The starting design was an antibody Fv modelled against an Ig-like domain-containing protein, of which the sequence here may be a single domain. All structures and binding effects described were computed, and none was measured.

Target: MSFTITQNVKKVVSYPEFGASNDIVTEDVIVTYSASRVVSLDASGAAQVIFDVSVDGAKTIGTYVYSFEYSGTGSPIEEAERSLGNALAG

Starting design: VH: EVQLVESGPGLVQPSQSLSITCTVSGFSLTGAAIHWVRQSPGKGLEWLGVIRLLVEPNYNAAFISRLSITKDNSKSQVFFKMNSLQPNDTAVYYCDRIDWGEGAVAYWGQGTLVTVSA VL: DVLMTQSPLSLPVSLGDQASISCRSSQTIVGADGHTYLEWYLQKPGQSPKLLIYKVSNRAYGVPDRFSGSGSGTDFTLKISRVEAEDLGVYYCFQRAFLPSTFGGGTKLEIK

Co-folded model of the target and the binder:
Amino acid sequence: MSFTITQNVKKVVSYPEFGASNDIVTEDVIVTYSASRVVSLDASGAAQVIFDVSVDGAKTIGTYVYSFEYSGTGSPIEEAERSLGNALAG
Amino acid sequence: EVQLVESGPGLVQPSQSLSITCTVSGFSLTGAAIHWVRQSPGKGLEWLGVIRLLVEPNYNAAFISRLSITKDNSKSQVFFKMNSLQPNDTAVYYCDRIDWGEGAVAYWGQGTLVTVSA
Amino acid sequence: DVLMTQSPLSLPVSLGDQASISCRSSQTIVGADGHTYLEWYLQKPGQSPKLLIYKVSNRAYGVPDRFSGSGSGTDFTLKISRVEAEDLGVYYCFQRAFLPSTFGGGTKLEIK
């Protein structure tokens, strides 16, 4: 499943042709996180799951690689969504 | 078993700083947001702030000038520091967490009483 | 800040009675995901608050079905269908949709 929250995040305006940018400011935005796939899972339970990150008003989908300790039972995808949701929105 | 335990100084002199440690067990601090709440006779329950993944902590605006929340995930500890205490800051201080998993479960520490002498 | 106003402040009951506690918010408390983030807590003497109801009407894990929550907009109600001795204490409503998260002033449920 996915979850949607309001986050205060950093924003910068850039000018790609010149490699220049304005000062970083912060802004409250609506963000939706959706688990995409397991990137890694080792025998110790160390896991990484990549999330698609949709920022309201932005045209491209971002990504976030979430590292957590997998319990060893059930879907790592579902566990990652619950764990990240608790960490960000709990 | 999930636990949160607050450890604080008990008695604080006016204008001094308060430091409380919330020690957690039974879950990974990385995957949790930890809230701070206090309870006093004069003001009841007040939400003070939260430390989360990725972003700076959020603070209640009434406390933002004197409150700092930090953590050490590897030690399973969250650190609450508040400066310039006054007698009306006397309260029981709690750390708490909500787990949205299989229905919601809220976990609160037992609280630590902080008394600011008059 | 979102003000949370509870009534009554004190609610004397006999065991087995139905009890009803009201909470009003100063604005709607809808989060980014469209859910209304209204919670009810019970604090028994000498204990930390315990979550009873979340998102208006969902019972938290292990909460008996004699507890029910309802409401919409800015008006919310907690009902206890048959009060038991273990239900005595102070009930708080709480919103977490907007920071700072805010509690109501409490309603003390006590025996007549």

Residues are numbered sequentially along each chain, and binder residues are marked VH or VL. The VH loops gathered around the end of the target's C-terminal helix, from N86 to G90. VH A33, H35, R52, L53, D99 and W100 all made hydrogen bonds with this stretch, while VH L53 and L54 lay against target Y66 and Y64, respectively. VL A32 rested on target strand residues T4, I5 and I30. This design was the first lead, and each candidate was made from the current lead and compared with it.

The first candidate, VH L54G, removed a CDR-H2 side chain that lay against target Y64 and L88. Scoring it predicted much poorer binding, and no reliable pose emerged. Glycine cannot cover a nonpolar patch as leucine does, and it may also have loosened the loop.

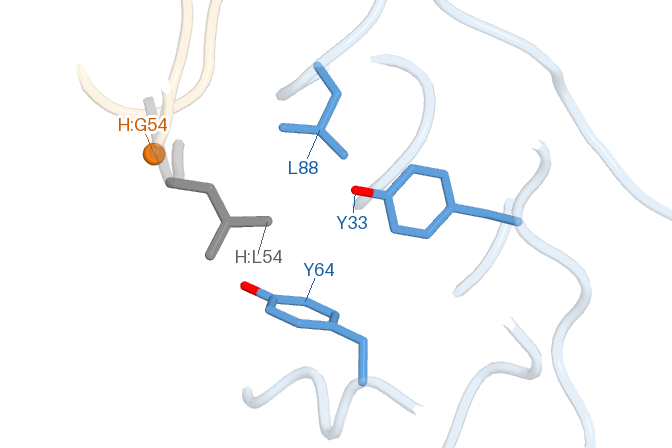
VH L54G beside target Y33, Y64 and L88, with the old side chain in gray, the new residue in orange and the target's residues in blue. Dashes in these pictures mark polar contacts in a single prediction; some don't hold up in repeat predictions, and the text doesn't count them.

VL H35Y replaced a CDR-L1 histidine that had no consistent contact with the target. The model suggested that affinity stayed about where it was. Tyrosine found no partner either, which probably explains the indifference, and the swap was not kept.

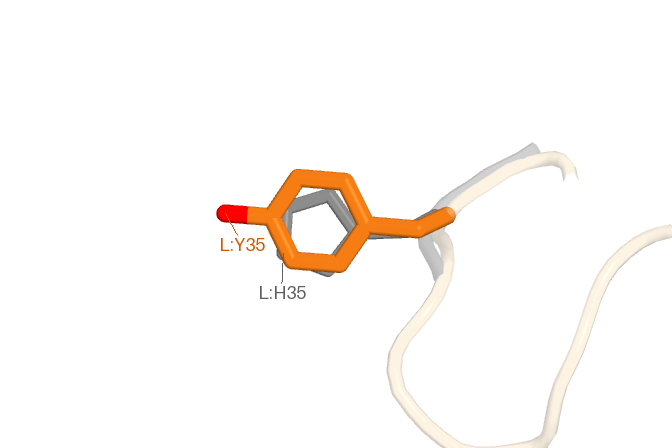
VL H35Y, with no target residue near enough to draw.

VH A33F enlarged a CDR-H1 alanine that sat against target G90 and shared a backbone hydrogen bond with N86. The variant was predicted to be affinity-lowering. The binder took a different pose, with the phenylalanine on target S44, G45, A46 and E69, suggesting that the original site lacked room for a ring.

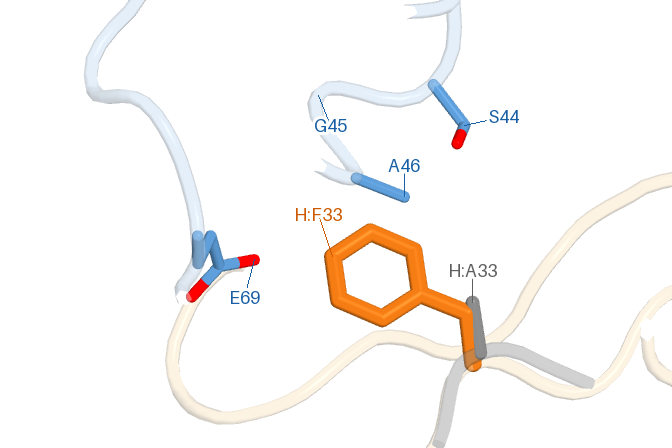
VH A33F with target S44, G45, A46 and E69, the earlier binder superposed on the variant's pose.

VH A32I + VH L53I changed two loops at once. The alanine grazed target N86 and A87, while the leucine pressed against Y66 and A87 and bonded to the latter backbone to backbone. Scoring the pair predicted far weaker binding. The complex could not be placed with confidence, and this candidate alone could not separate the two effects.

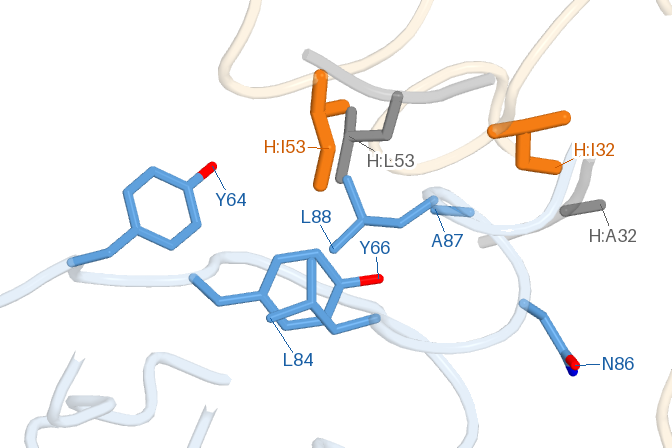
VH A32I + VH L53I with target Y64, Y66, L84, N86, A87 and L88.

VH A32V made a smaller addition to the same alanine, beside target N86 and A87. The model suggested that it left affinity far lower than before, and offered no dependable pose. Although alanine contributed little contact, its small, unbranched side chain may have allowed CDR-H1 to sit properly.

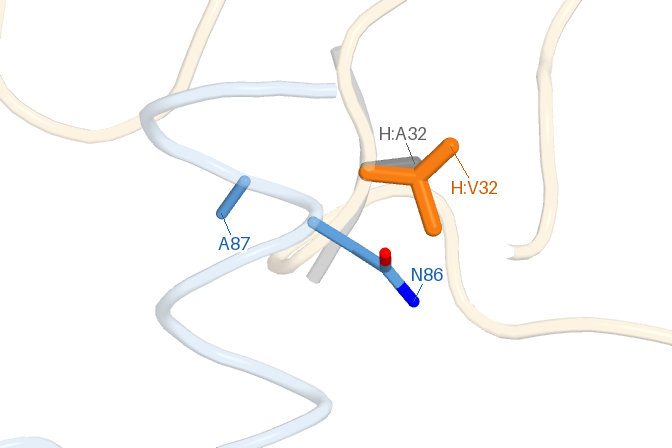
VH A32V superposed on the earlier design's pose, near target N86 and A87.

VH G31T added a side chain where glycine only brushed target Y66, S83, N86 and A87. The prediction classed this variant as affinity-lowering, with an uncertain pose. Threonine branches at its beta carbon, directly beside the backbone, and that shape may have been awkward in this part of the loop.

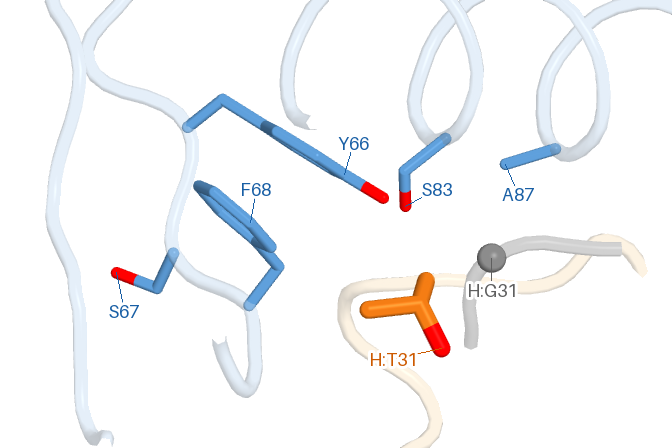
VH G31T with target Y66, S67, F68, S83 and A87.

VH L53I was then tried alone, replacing the leucine that met target Y66 and A87. Scoring pointed to much poorer predicted binding, and no convincing pose was found. This swap was thus damaging even without VH A32I. Because leucine and isoleucine are the same size, the likely cause was shape: moving the branch toward the backbone could disturb both the packing and the hydrogen bond to target A87.

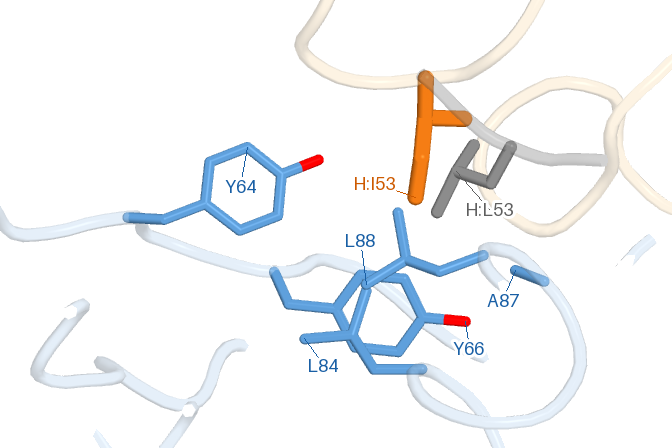
VH L53I with target Y64, Y66, L84, A87 and L88.

VH G31N returned to the glycine that skimmed target Y66 and the helix. The model suggested that affinity was higher than before. Asparagine made hydrogen bonds to target Y66 and the backbone of S67, so its amide apparently had a reach and geometry that threonine lacked. Elsewhere, VH W100 settled against target N86 and VL R96 bonded to the G90 backbone, while VH A33 lost its hold on N86 and G90, and VH R52 its packing against A89. This candidate became the current lead.

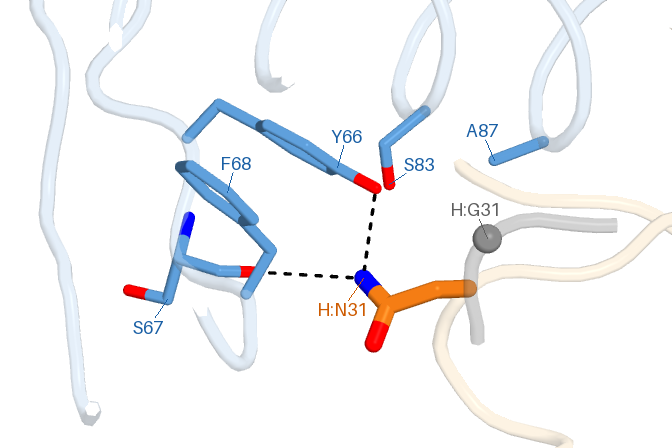
VH G31N with target Y66, S67, F68, S83 and A87.

VH R52A + VH L53S shortened two neighbours in CDR-H2. The arginine lay along target L88 and bonded to its backbone, and the leucine covered Y66 and A87. The variant was predicted to be strongly affinity-lowering and had no trustworthy pose. Removing a hydrogen-bond donor and nonpolar surface together probably undid the loop's grip, though the share of each swap was unknown.

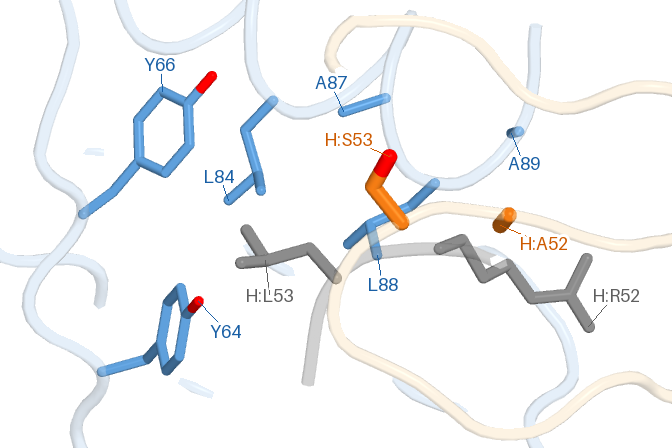
VH R52A + VH L53S with target Y64, Y66, L84, A87, L88 and A89.

In VH A33W + VH W100Q, the alanine being replaced had only glancing contact with target N86, A87 and G90. The original CDR-H3 tryptophan leaned on N86 and G90, with its backbone bonded to N86. Scoring predicted a large loss of binding, and the pose was unresolved. Crowding at VH position 33 would agree with the phenylalanine result, but loss of the VH W100 ring could also have contributed.

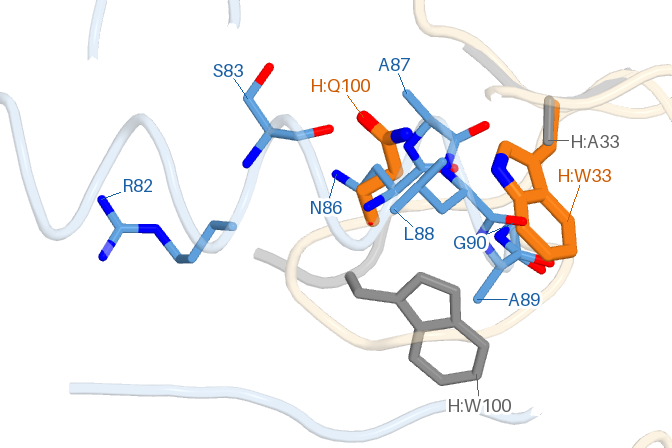
VH A33W + VH W100Q superposed on the earlier design's pose, with target R82, S83 and N86 through G90.

VH I98R + VL L99P altered both CDR3 loops. The isoleucine scarcely reached target N86 and G90, and the leucine had no lasting target contact. The model suggested that the pair left affinity far higher than before. The new residues touched the target no more than the old ones had, so direct contacts did not explain the gain. Elsewhere, VH A33 regained target G90, and VH R52 met A89 and bonded to the G90 backbone, while target N86 lost its hydrogen bond from VH D99 and its packing with VH W100. An indirect adjustment of the loops was plausible, but neither swap could be credited alone. Both joined VH G31N in the current lead.

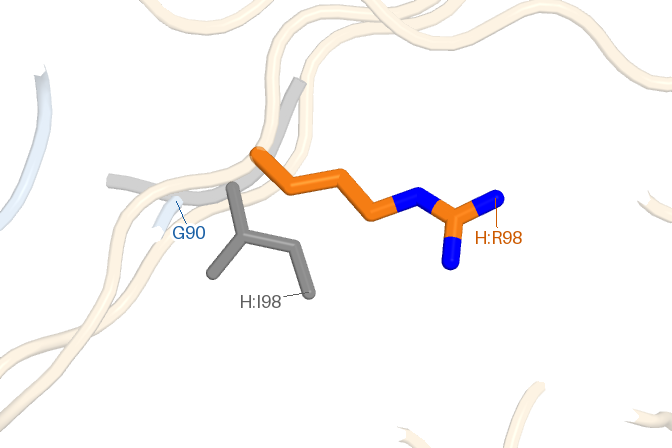
VH I98R beside target G90.

VH A32I was next made by itself, at an alanine that now just grazed target A87. The variant was computed to be strongly affinity-lowering. Isoleucine made only a faint contact with target N86. VH N31 shifted its packing from target F68 to Y66, VH R52 lost A89, and VH L53 lost Y64. As with valine, a larger branched residue seemed to fit poorly, here disturbing both CDR-H1 and CDR-H2.

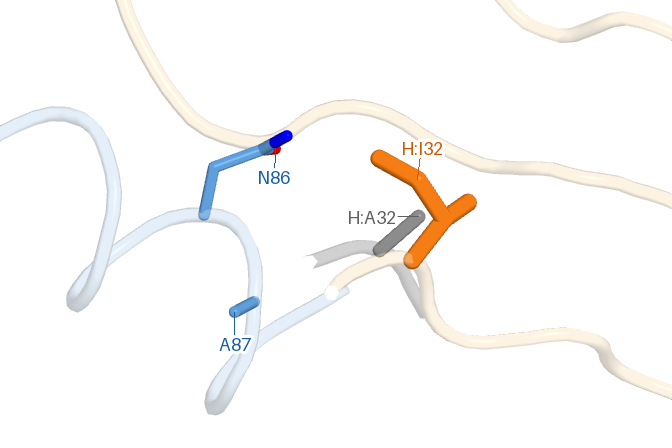
VH A32I with target N86 and A87.

VH T30V exchanged a hydroxyl for a methyl group on a residue in marginal contact with target A87. Scoring predicted essentially unchanged binding. Valine kept the same marginal contact, implying that the hydroxyl did little for the interface. The current lead retained threonine.

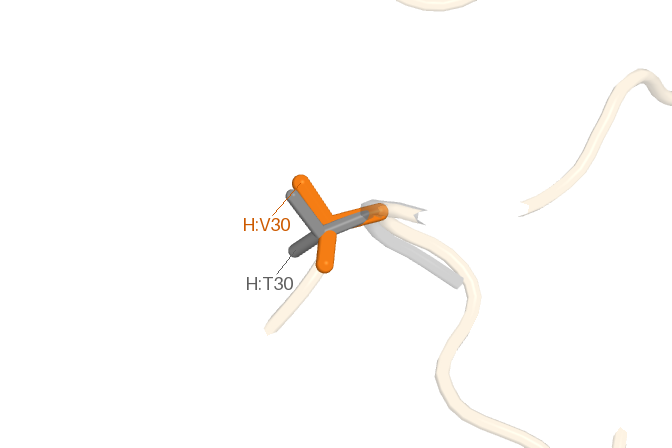
VH T30V, with no target residue within drawing distance.

VH R52V + VL D33E replaced an arginine that lay against target L88 and A89 and bonded to the backbones of L88 and G90, along with an aspartate that only brushed T4. The modelled affinity was far lower than before, and no pose was well supported. Valine cannot supply arginine's side-chain hydrogen bonds, making that swap the likelier cause, although it was not isolated.

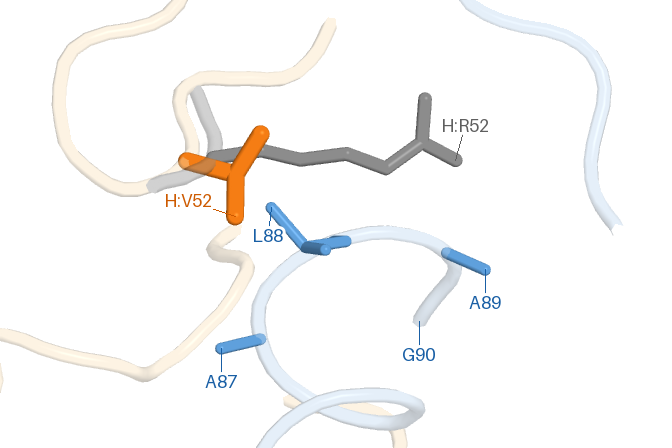
VH R52V superposed on the earlier design's pose, with target A87, L88, A89 and G90.

VH L53I + VL R96L changed a contact residue in each chain. The leucine now touched target Y64, Y66, A87 and L88, while the arginine rested on G90 and bonded to the backbones of A89 and G90. The prediction marked this variant as sharply affinity-lowering. VH I53 kept target A87 and L88, including the backbone bond, but lost both tyrosines, and VL L96 had no stable contact. Packing also disappeared between VH A33, D99 and W100 and target G90, N86 and F3, respectively. The lost tyrosine contacts supported the earlier argument about leucine's shape, while the separate cost of VL R96L remained unknown.

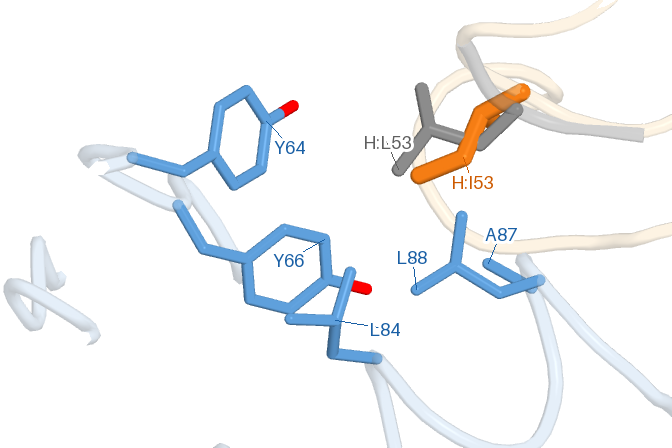
VH L53I among target Y64, Y66, L84, A87 and L88.

VH W100F + VL A32S involved a tryptophan that now spanned target F3, I5, G85 and A89 while bonding through its backbone to N86, and an alanine that sat on I5 and I30. Scoring predicted much poorer binding, without a reliable pose. A smaller ring might have failed to bridge strand and helix, and a hydroxyl might have suited the two isoleucines poorly. Either or both could have been responsible.

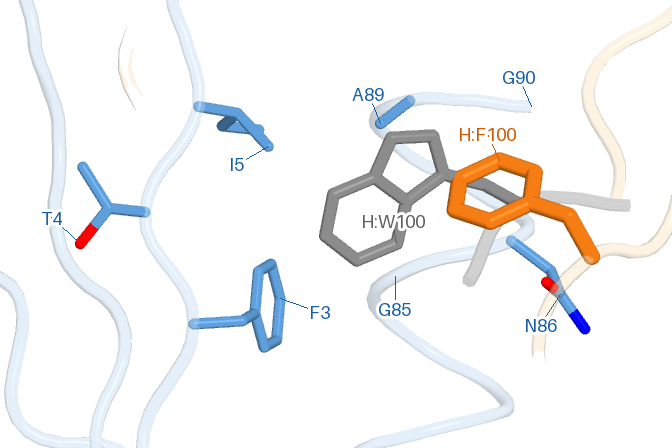
VH W100F superposed on the earlier design's pose, with target F3, T4, I5, G85, N86, A89 and G90.

VL P100S replaced a CDR-L3 proline that made no regular contact with the target. The model suggested that affinity rose. Serine also stayed clear of the target, but its neighbour VL P99 now lay against target T6, Q7 and N8. Removing the second of two consecutive prolines may have freed the loop to reach that strand. In exchange, VH R52 lost its bond to the target L88 backbone, and VL R96 lost both its bond and its packing with G90. The swap was carried into the current lead.

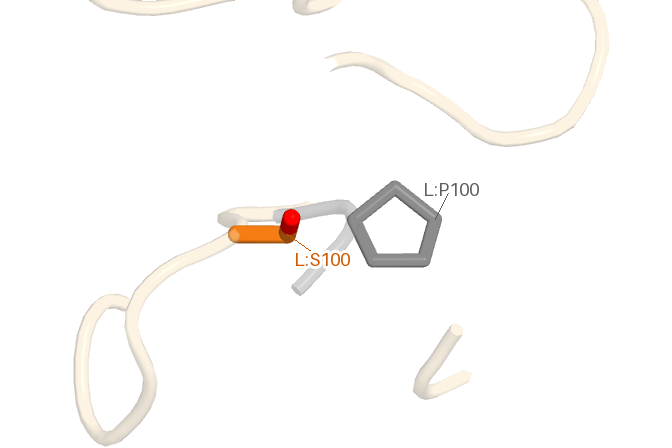
VL P100S, with the earlier binder superposed on the variant's pose and no target residue near enough to draw.

VH A32T + VL D33G altered two residues with only light contacts, the alanine to target N86 and A87 and the aspartate to T4. The variant was predicted to be affinity-lowering. Threonine held no steady contact, and glycine still skimmed target T4. VH N31 gained packing against target Y66, but VH L53, D99 and W100 lost theirs with Y64, N86 and F3, respectively. The partial resemblance to VH A32I suggested another poor fit at that position, though the glycine could have played a part. Neither swap was kept.

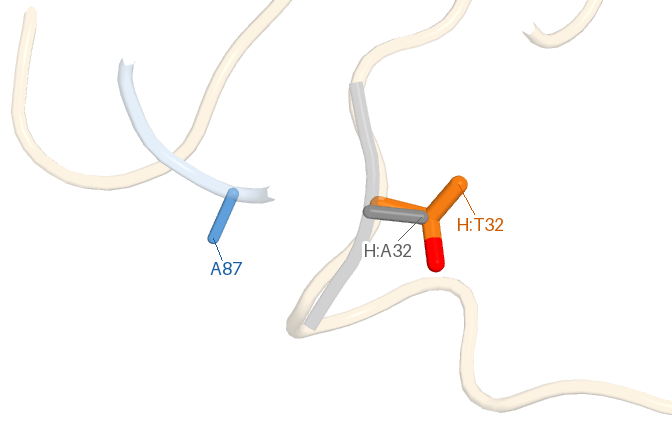
VH A32T beside target A87.

The best design overall therefore carried VH G31N + VH I98R + VL L99P + VL P100S. It was predicted to bind far better than the starting design, and its interface was modelled with confidence.

Final design: VH: EVQLVESGPGLVQPSQSLSITCTVSGFSLTNAAIHWVRQSPGKGLEWLGVIRLLVEPNYNAAFISRLSITKDNSKSQVFFKMNSLQPNDTAVYYCDRRDWGEGAVAYWGQGTLVTVSA VL: DVLMTQSPLSLPVSLGDQASISCRSSQTIVGADGHTYLEWYLQKPGQSPKLLIYKVSNRAYGVPDRFSGSGSGTDFTLKISRVEAEDLGVYYCFQRAFPSSTFGGGTKLEIK

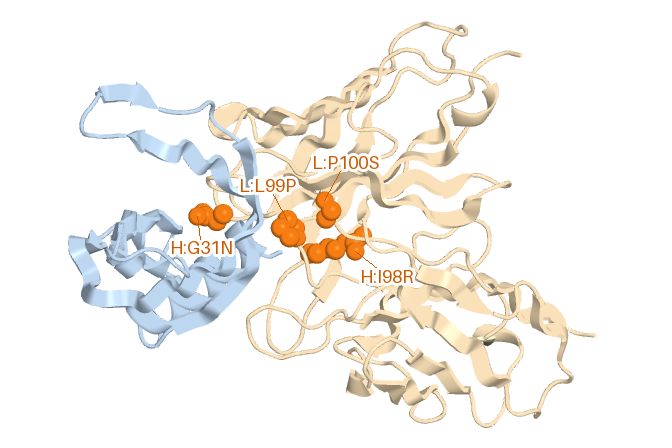
The whole final complex, with the target in pale blue, the binder in pale orange and the side chains that differ from the start as orange spheres.

Taken together, the predictions favored a binder that surrounded the end of the target's helix with hydrogen bonds. VH H35 and R52 engaged the backbone of target G90, VL R96 engaged that of A89, and the backbones of VH L53 and W100 bonded to A87 and N86. Nonpolar side chains flanked these bonds: leucines at VH 53 and 54 covered the target's Y64, Y66 and L88 patch, tryptophan at VH 100 linked the helix to F3 and I5, and alanine at VL 32 sat on T4, I5 and I30.

Around this core, the predictions favored asparagine at VH 31, bonding to target Y66 and S67, and the combination of arginine at VH 98 with proline at VL 99. With serine at VL 100, that proline reached target T6, Q7, N8 and D28. VH E56 also formed a salt bridge with target K10, although its value was never tested.

The predictions argued against larger, beta-branched residues at VH 32, threonine at VH 31, an aromatic ring at VH 33, isoleucine at VH 53 and glycine at VH 54. They also favored keeping VH R52, VH W100, VL A32 and VL R96, on the weaker evidence of paired swaps.